The starting design is a 66-residue minibinder modelled against the chaperone NapD from an unclassified Roseateles.

Target sequence: MPAEMHIASVVVQVLPRLLDAAAAAVDRMPSARLHGRSASGKLVVTLDGNTAGEILDQVGELQGLPGVVNVALVYQHVEPEPEPEPCLQEEPRP

Starting binder sequence: SNFDLYLSKEFKEIMKDPEARKKLEKLLEKLEREGTIDIDEVEREFPGYSKRTLYAIAAFLFANYQ

A model of the two together, with the target as the first chain:
């Protein structure tokens, strides 16, 4: 399978008058997806990356958008490399 | 709540299902009580969804919680 899959979900709080601009900026980020937004200035976004650094870079990009007050990391999934092969673990099947 | 003014295509699919909406409400109530969500709880309510979708659901709940 391909390299590690890093997925983060974030809530971006932005000044409401800049909500549309922030949403458009998310749409321009190739590894980000906008899943929803609210009139109160919240965006629900997921970020993909091959490394934790790529996730952090995207969080920083969101934090730097005009009008963004906060980027709350809600959850992050980091799939480590598979564990080394276990010892012999073979179960007969009926 | 003002949050449901716009939903992505992916979330629109989920929100079409009345049972999925009830599950979201249940998870939101738990989030309001506990202040956090365990992704395993989300996966338990939405079995068979990709991790991306589960994480988007978690973020949606957090956005709605506030």
């Amino acid at each position: 399978m391909p390299a590690e899959m890093h997925i983060a979900s974030v809530v971006v709080q932005v000044l409401p008058r800049l909500l549309d601009a922030a949403a458009a900026a998310v749409d321009r980020m190739p590894s980000a997806r906008l899943h929803g937004r609210s009139a109160s200035g919240k965006l629900v976004v997921t970020l993909d990356g091959n490394t934790a650094g790529e996730i952090l870079d995207q969080v920083g990009e969101l934090q730097g958008l005009p009008g963004v007050v906060n980027v709350a990391l809600v959850y992050q999934h980091v799939e480590p490399e598979p564990e080394p092969e276990p010892c012999l673990q073979e179960e007969p099947r009926p | 709540s003002n949050f449901d003014l716009y939903l992505s295509k992916e979330f629109k699919e989920i929100m079409k299902d009345p049972e999925a909406r009830k599950k979201l409400e249940k998870l939101l109530e738990k989030l309001e009580r506990e202040g956090t969500i365990d992704i395993d709880e989300v996966e338990r309510e939405f079995p068979g969804y990709s991790k991306r979708t589960l994480y988007a659901i978690a973020a949606f709940l957090f956005a709605n919680y506030q």

The binder's fourth helix lies across the target's strands. Along it, K51 meets target H77, R52 forms a salt bridge with target D48, and Y55 sits against target I7 and Y75 to H77. Further on, A56 touches target H35, A59 and F62 cover target V74, and A63 reaches target V11 and K42. Alongside this helix, the binder's N-terminal loop follows the strand carrying target H35 and R37, hydrogen bonding to it backbone to backbone through Y6 and S8.

All structures here are predicted, and every effect on binding is a computed judgment of the modelled interface, with nothing measured. Each candidate makes its swaps in the binder and is compared with the running best, initially the starting design.

The F3N/E10H change seems to hurt predicted binding. Binder F3 lies against target R37, S38 and V44, while E10, in the first helix, only grazes target R33 and H35. The candidate cannot be placed reliably, so its new contacts are unknown. Trading a phenyl ring for a small amide may cost nonpolar contact, but the two swaps cannot be separated.

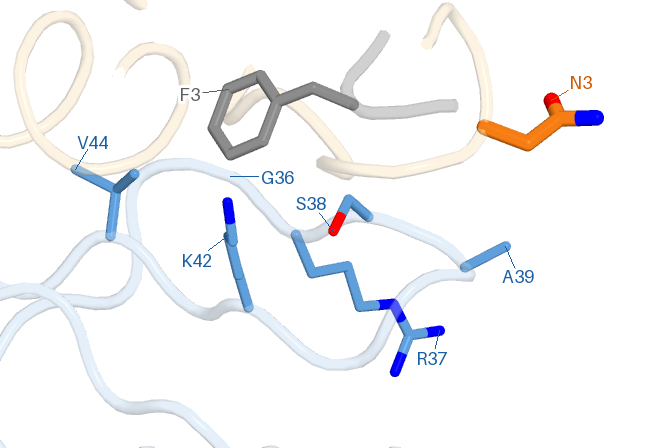
F3N near target R37, S38 and V44, with the variant laid onto the earlier design's pose; in the close-ups, the old side chain is gray, the new one orange and target residues blue. In every panel, a dashed line is a polar contact in that particular model; the text goes by what most predictions agree on, which may be fewer bonds.

What L5H/R52W does to predicted binding is weaken it. Binder L5 has only a glancing contact with target R37, whereas R52 rests on target R33 and T46 and pairs with D48. Tryptophan would remove the like-charge encounter with R33, but also the salt bridge. That loss is a plausible cause, though the new pose is too uncertain to tell.

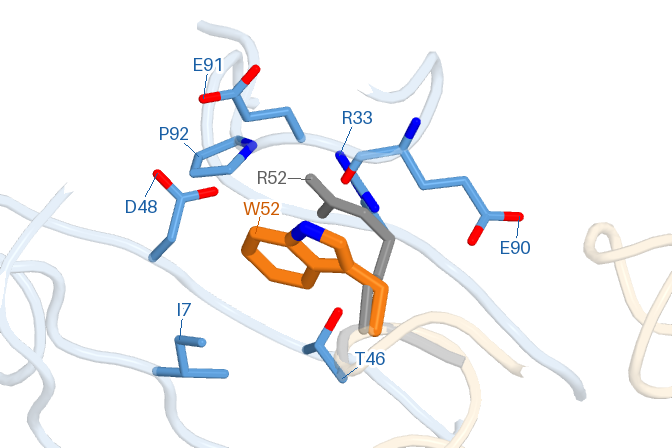
R52W with target I7, R33, T46 and D48.

Per the model, S8D probably enhances recognition of the target. Binder S8 touches target H35 and hydrogen bonds to its backbone. Aspartate keeps the contact and the backbone pairing, gives up the serine's additional hydrogen bond, and forms a salt bridge with target R37. An acid beside this positive side chain likely explains the gain. Elsewhere, binder R52 adds a hydrogen bond to target T46, while K51 slips off target H77 and Y55 off Q76. This candidate becomes the running best.

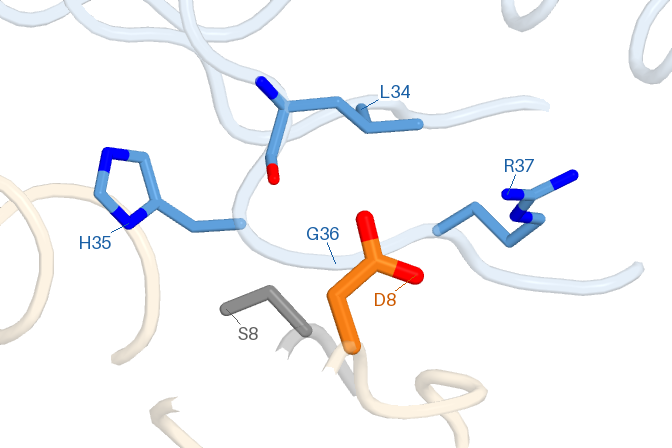
S8D beside the target stretch from L34 to R37.

Consider D4Y/A56I. Relative to the running best, the predicted affinity is sharply lowered. Binder D4 merely skims target R37 to S40, while A56 sits directly against target H35. No dependable pose emerges. A branched isoleucine may not fit where a methyl group meets the target, although the tyrosine could contribute too.

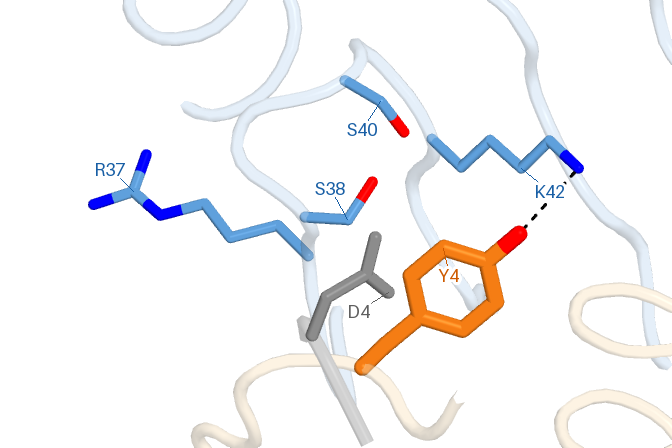
D4Y near target R37, S38, S40 and K42.

The D8N/F62I change is predicted to hurt. Asparagine still touches and hydrogen bonds to target H35, but the backbone pairing and the salt bridge to R37 are gone, as is a salt bridge between binder E10 and target R33. Isoleucine at 62 keeps contact with target V74, and binder F3 gains one with S38. The losses point toward position 8, without clearing the smaller side chain at 62.

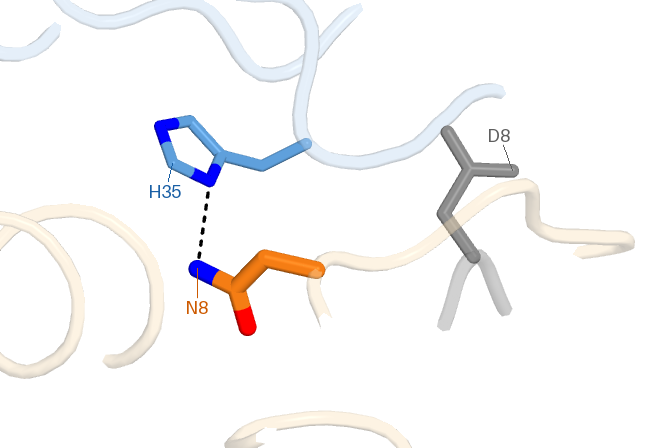
D8N at target H35, with the old binder laid onto the new pose.

What E10D/A58D does to computed binding is leave it about as is. In the running best, binder E10 pairs with target R33 and hydrogen bonds to H35; the shorter aspartate holds neither contact. Position 58, in the fourth helix, stays marginal, now skirting target Y75 as well as V74. The binder's loop also shifts, with F3 gaining target R37, S38 and V44 while L5 loses S38 and Y6 loses R37. E10's contacts may be dispensable, or their loss may be offset. The running best stands.

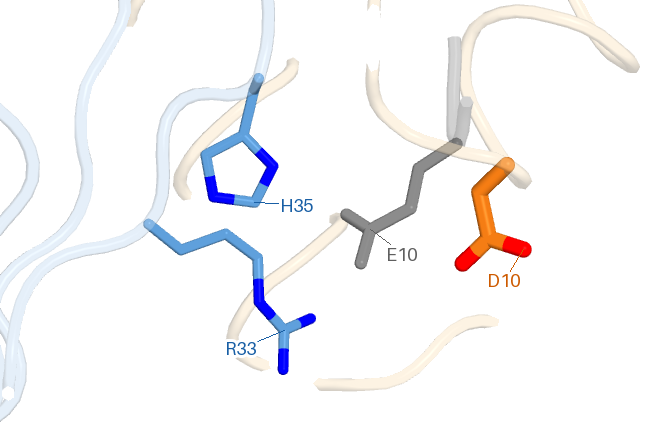
E10D with target R33 and H35.

Per the model, E10Y/A56G probably impairs recognition severely, and the binder's placement becomes uncertain. Tyrosine removes the charge facing target R33, while glycine removes the methyl group against target H35 and tends to destabilize helices. Since E10's contacts have just been lost at no net cost, suspicion falls on position 56, though the bulky tyrosine remains a possible cause.

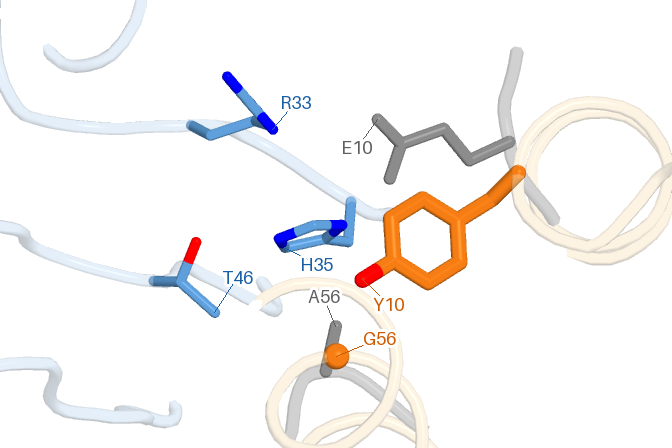
A56G and E10Y near target R33, H35 and T46.

Consider L5F/Y55M. Against the running best, the modelled affinity is raised. Binder L5 touches target R37, S38 and K42; phenylalanine keeps the first two and exchanges K42 for G36 and V44. Methionine at 55 loses the tyrosine's hydrogen bond to target H77, but retains its other contacts and adds A8, S9 and Q76. A flexible nonpolar chain may follow this surface better than a rigid ring. The backbones of binder I37 and I39 also gain hydrogen bonds to target Y75, and K51 returns to H77. Neither swap can take sole credit, and both are carried forward.

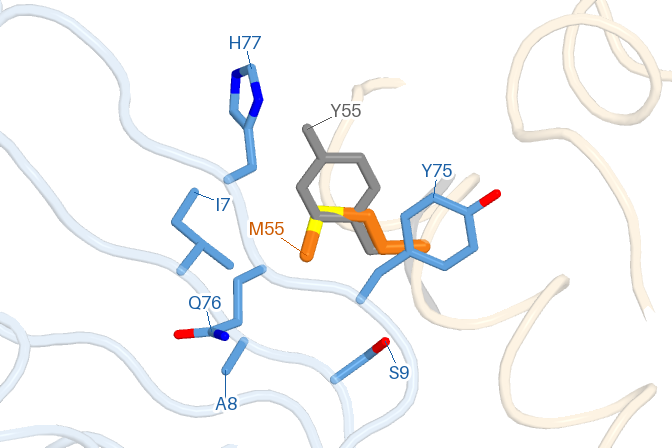
Y55M among target I7, A8, S9, Y75, Q76 and H77.

The A59Y change seems to hurt badly in the prediction. Binder A59 sits against target V74, and with tyrosine there the model finds no convincing arrangement. As this swap comes alone, the effect belongs to position 59. The likely reason is too little room for a ring between the helix and the target's strands.

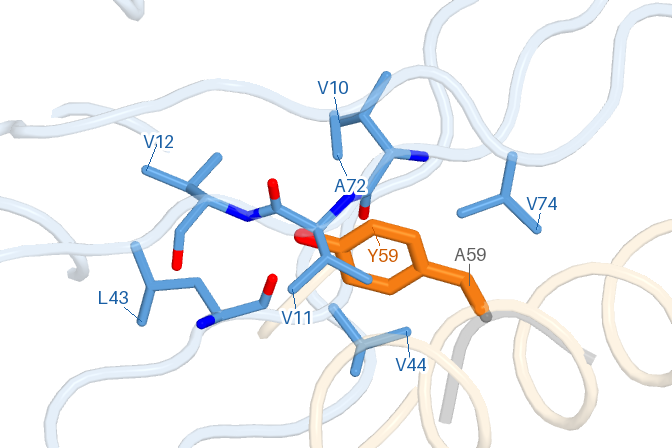
A59Y near target V10, V11, V44 and V74, with the variant laid onto the earlier design's pose.

What A58G/A59F does to predicted binding is weaken it greatly. Binder A58 now touches target Y75, next to the contact between A59 and target V74. Again no reliable pose results. Phenylalanine is nearly as large as tyrosine, so crowding at 59 could account for this, leaving the glycine's own effect unknown.

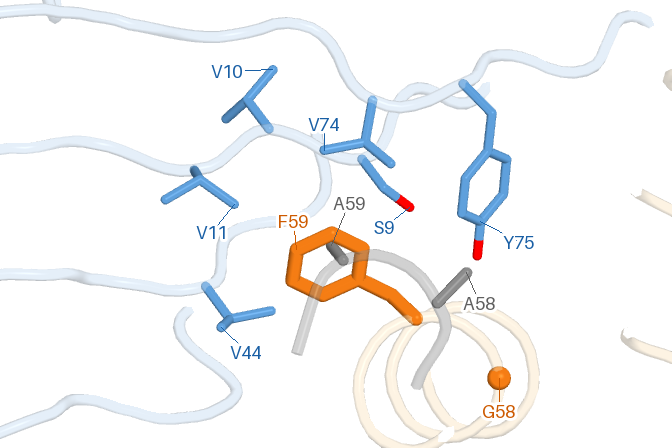
A59F and A58G with target S9, V11, V44, V74 and Y75.

Per the model, F5M/F62P probably damages recognition heavily. Binder F5 spreads over target G36, R37, S38 and V44, and F62 covers V74. Both rings are lost, and the candidate's contacts cannot be read with confidence. Proline lacks the backbone NH a helix needs, so it may distort the fourth helix where it meets the target.

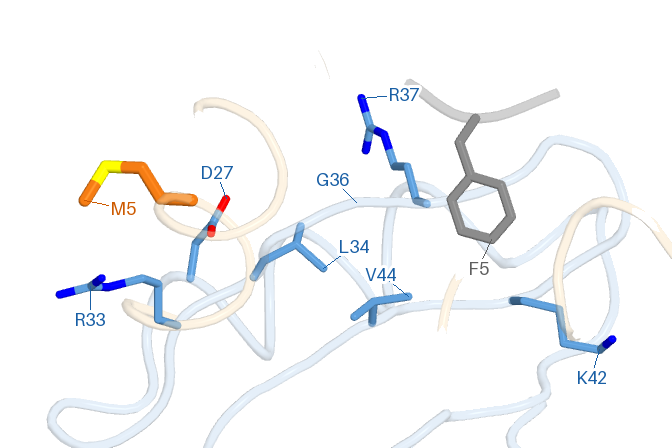
F5M near target G36, R37, K42 and V44, with the variant laid onto the earlier design's pose.

Consider A59V. Compared with the running best, the expected affinity is far lower, and the binder has no well-defined position. Valine adds just two methyl groups to the alanine facing target V74, although its branching also suits helices less well. Together with the aromatic swaps, this suggests that position 59 has almost no space to spare.

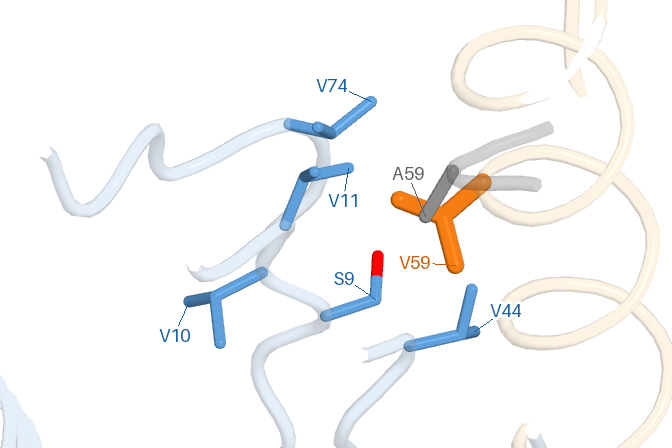
A59V among target S9, V10, V11, V44 and V74.

The I37L/A58G change is predicted to help. Binder position 37, in a loop, keeps its backbone hydrogen bond to target Y75, while glycine at 58 has less contact with that tyrosine than alanine does. Binder F3 picks up target R37 and S38 as F5 loses G36, S38 and V44. These contacts do not explain the gain. Both swaps join the running best, and the tolerance of glycine here supports blaming A59F for the earlier setback.

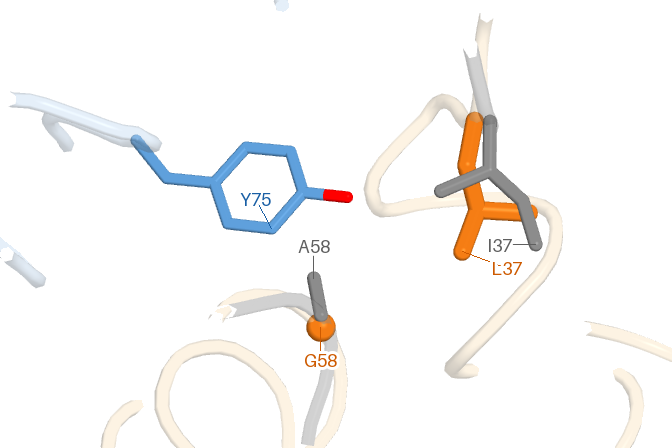
I37L and A58G beside target Y75.

What F11L/F62P does to modelled binding is weaken it drastically. Binder F11 only brushes target H35 at this stage, while F62 still covers target V74. The pose is again unresolved. Proline at 62 has now accompanied a large loss with two different partners, making a disrupted helix the simplest inference.

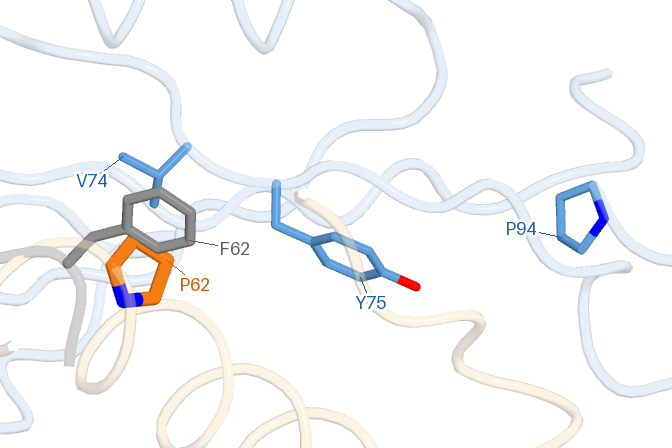
F62P near target V74 and Y75.

Per the model, R52F/F60M probably impairs recognition. Binder R52 touches target H35 and T46, hydrogen bonds to T46 and pairs with D48. Phenylalanine lies against target I7, R33 and T46 but can make neither polar bond. Position 60 stays at the fringe of target V44, and binder F3 loses S38. As with tryptophan, a ring seems a poor exchange for arginine's bonds, though neither is tested alone.

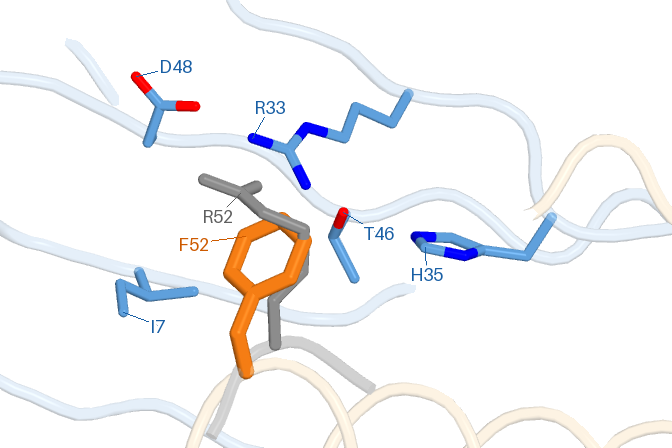
R52F with target I7, R33, H35, T46 and D48.

Consider D4P/K51I. Relative to the running best, the predicted affinity rises. Binder D4 grazes target R37, S38 and A39, and proline grazes only S38. Isoleucine at 51 keeps lysine's contact with target H77, without the charge. The clearest difference is in the binder's loop: F3 leaves target R37 and S38, F5 regains G36 and S38, and Y6 recovers its backbone pairing with R37. Proline may steady the loop in this shape, but either swap could be responsible. Both are kept.

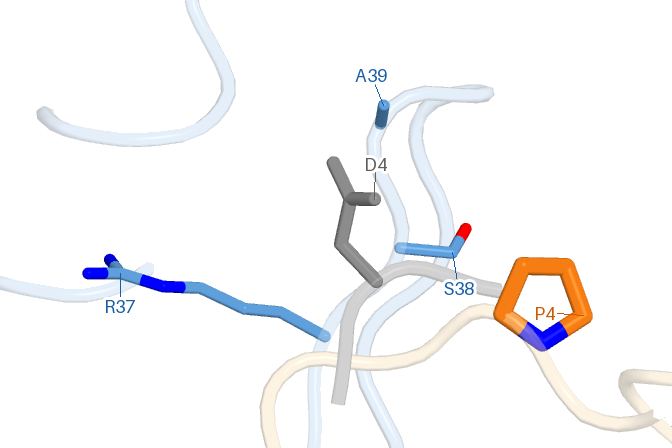
D4P near target R37, S38 and A39.

The M55Q/A63Q change seems to hurt predicted binding a great deal. Binder M55 spans target I7 to S9 and Y75 to H77, while A63 touches target V11 and hydrogen bonds to K42 through its backbone. The candidate yields no trustworthy pose. Glutamine could bury an unpaired polar group at 55, crowd the target at 63, or both.

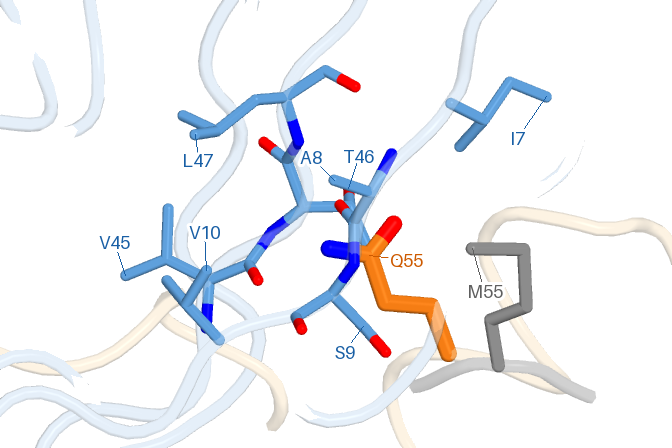
M55Q near target I7, A8, S9 and T46, with the variant laid onto the earlier design's pose.

What Y6V does to computed binding is strengthen it. Binder Y6 pairs with the backbone of target R37 and also leans against that residue. Valine keeps only the backbone pairing, so added contact cannot explain the gain. Its preference for an extended backbone may suit a segment running beside a strand. The swap enters the running best.

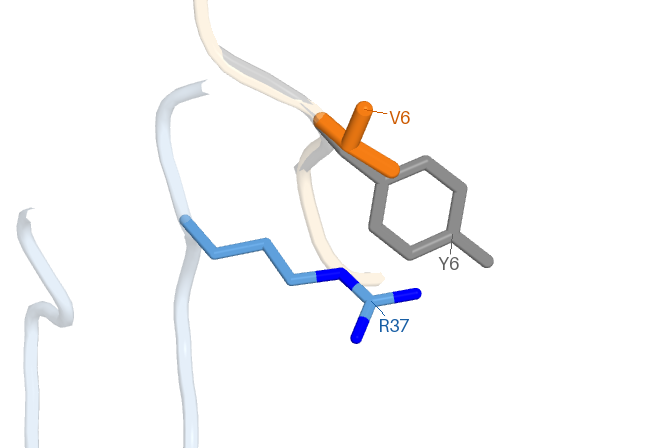
Y6V beside target R37.

Per the model, M15V/F62H probably impairs recognition. Binder position 15, in the first helix, has no lasting target contact before or after. Histidine at 62 keeps target V74 and adds Y75, yet the candidate fares worse. A polar ring may suit the valine less well, or the swap at 15 may disturb the binder's own fold.

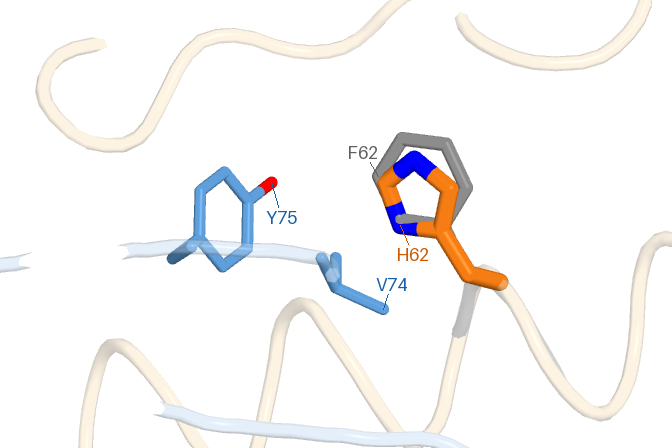
F62H with target V74 and Y75.

The best design overall is therefore the Y6V candidate, which carries D4P/L5F/Y6V/S8D/I37L/K51I/Y55M/A58G. It is predicted to bind far better than the starting design, and its interface is modelled with confidence.

Final binder sequence: SNFPFVLDKEFKEIMKDPEARKKLEKLLEKLEREGTLDIDEVEREFPGYSIRTLMAIGAFLFANYQ

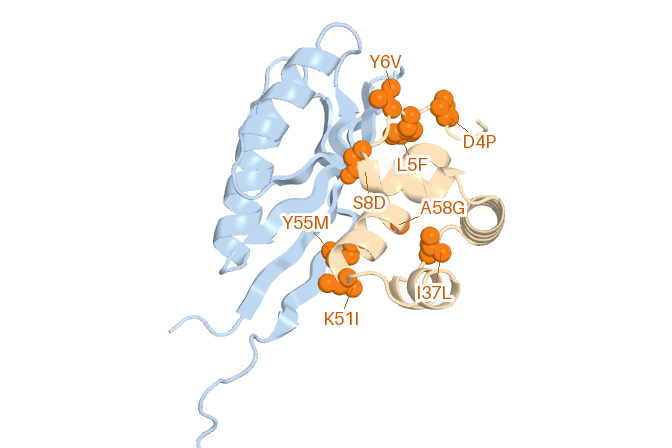
The whole final complex, with the target pale blue, the binder pale orange and the side chains that differ from the start shown as orange spheres.

For this target, the predictions favor a close-fitting helix across the strands. The firmest lesson is to keep alanine at binder position 59, facing target V74, and avoid branched or aromatic side chains there. Evidence from paired swaps also favors alanine at 56 against target H35 and at 63 against V11, methionine at 55 between target I7 and H77, and arginine at 52 for target T46 and D48. Position 62 does best as phenylalanine over target V74, and proline there is best avoided. Isoleucine at 51 suits target H77, while binder L37 and I39 hold target Y75.

In the N-terminal loop, the predictions favor valine at 6 and aspartate at 8, whose backbones pair with target R37 and H35. Each helps as a single swap, although the aspartate's salt bridge to R37 is not among the final design's contacts. Proline at 4 and phenylalanine at 5, the latter against target G36 to S38 and K42, complete the favored loop, though each is supported only together with a partner swap.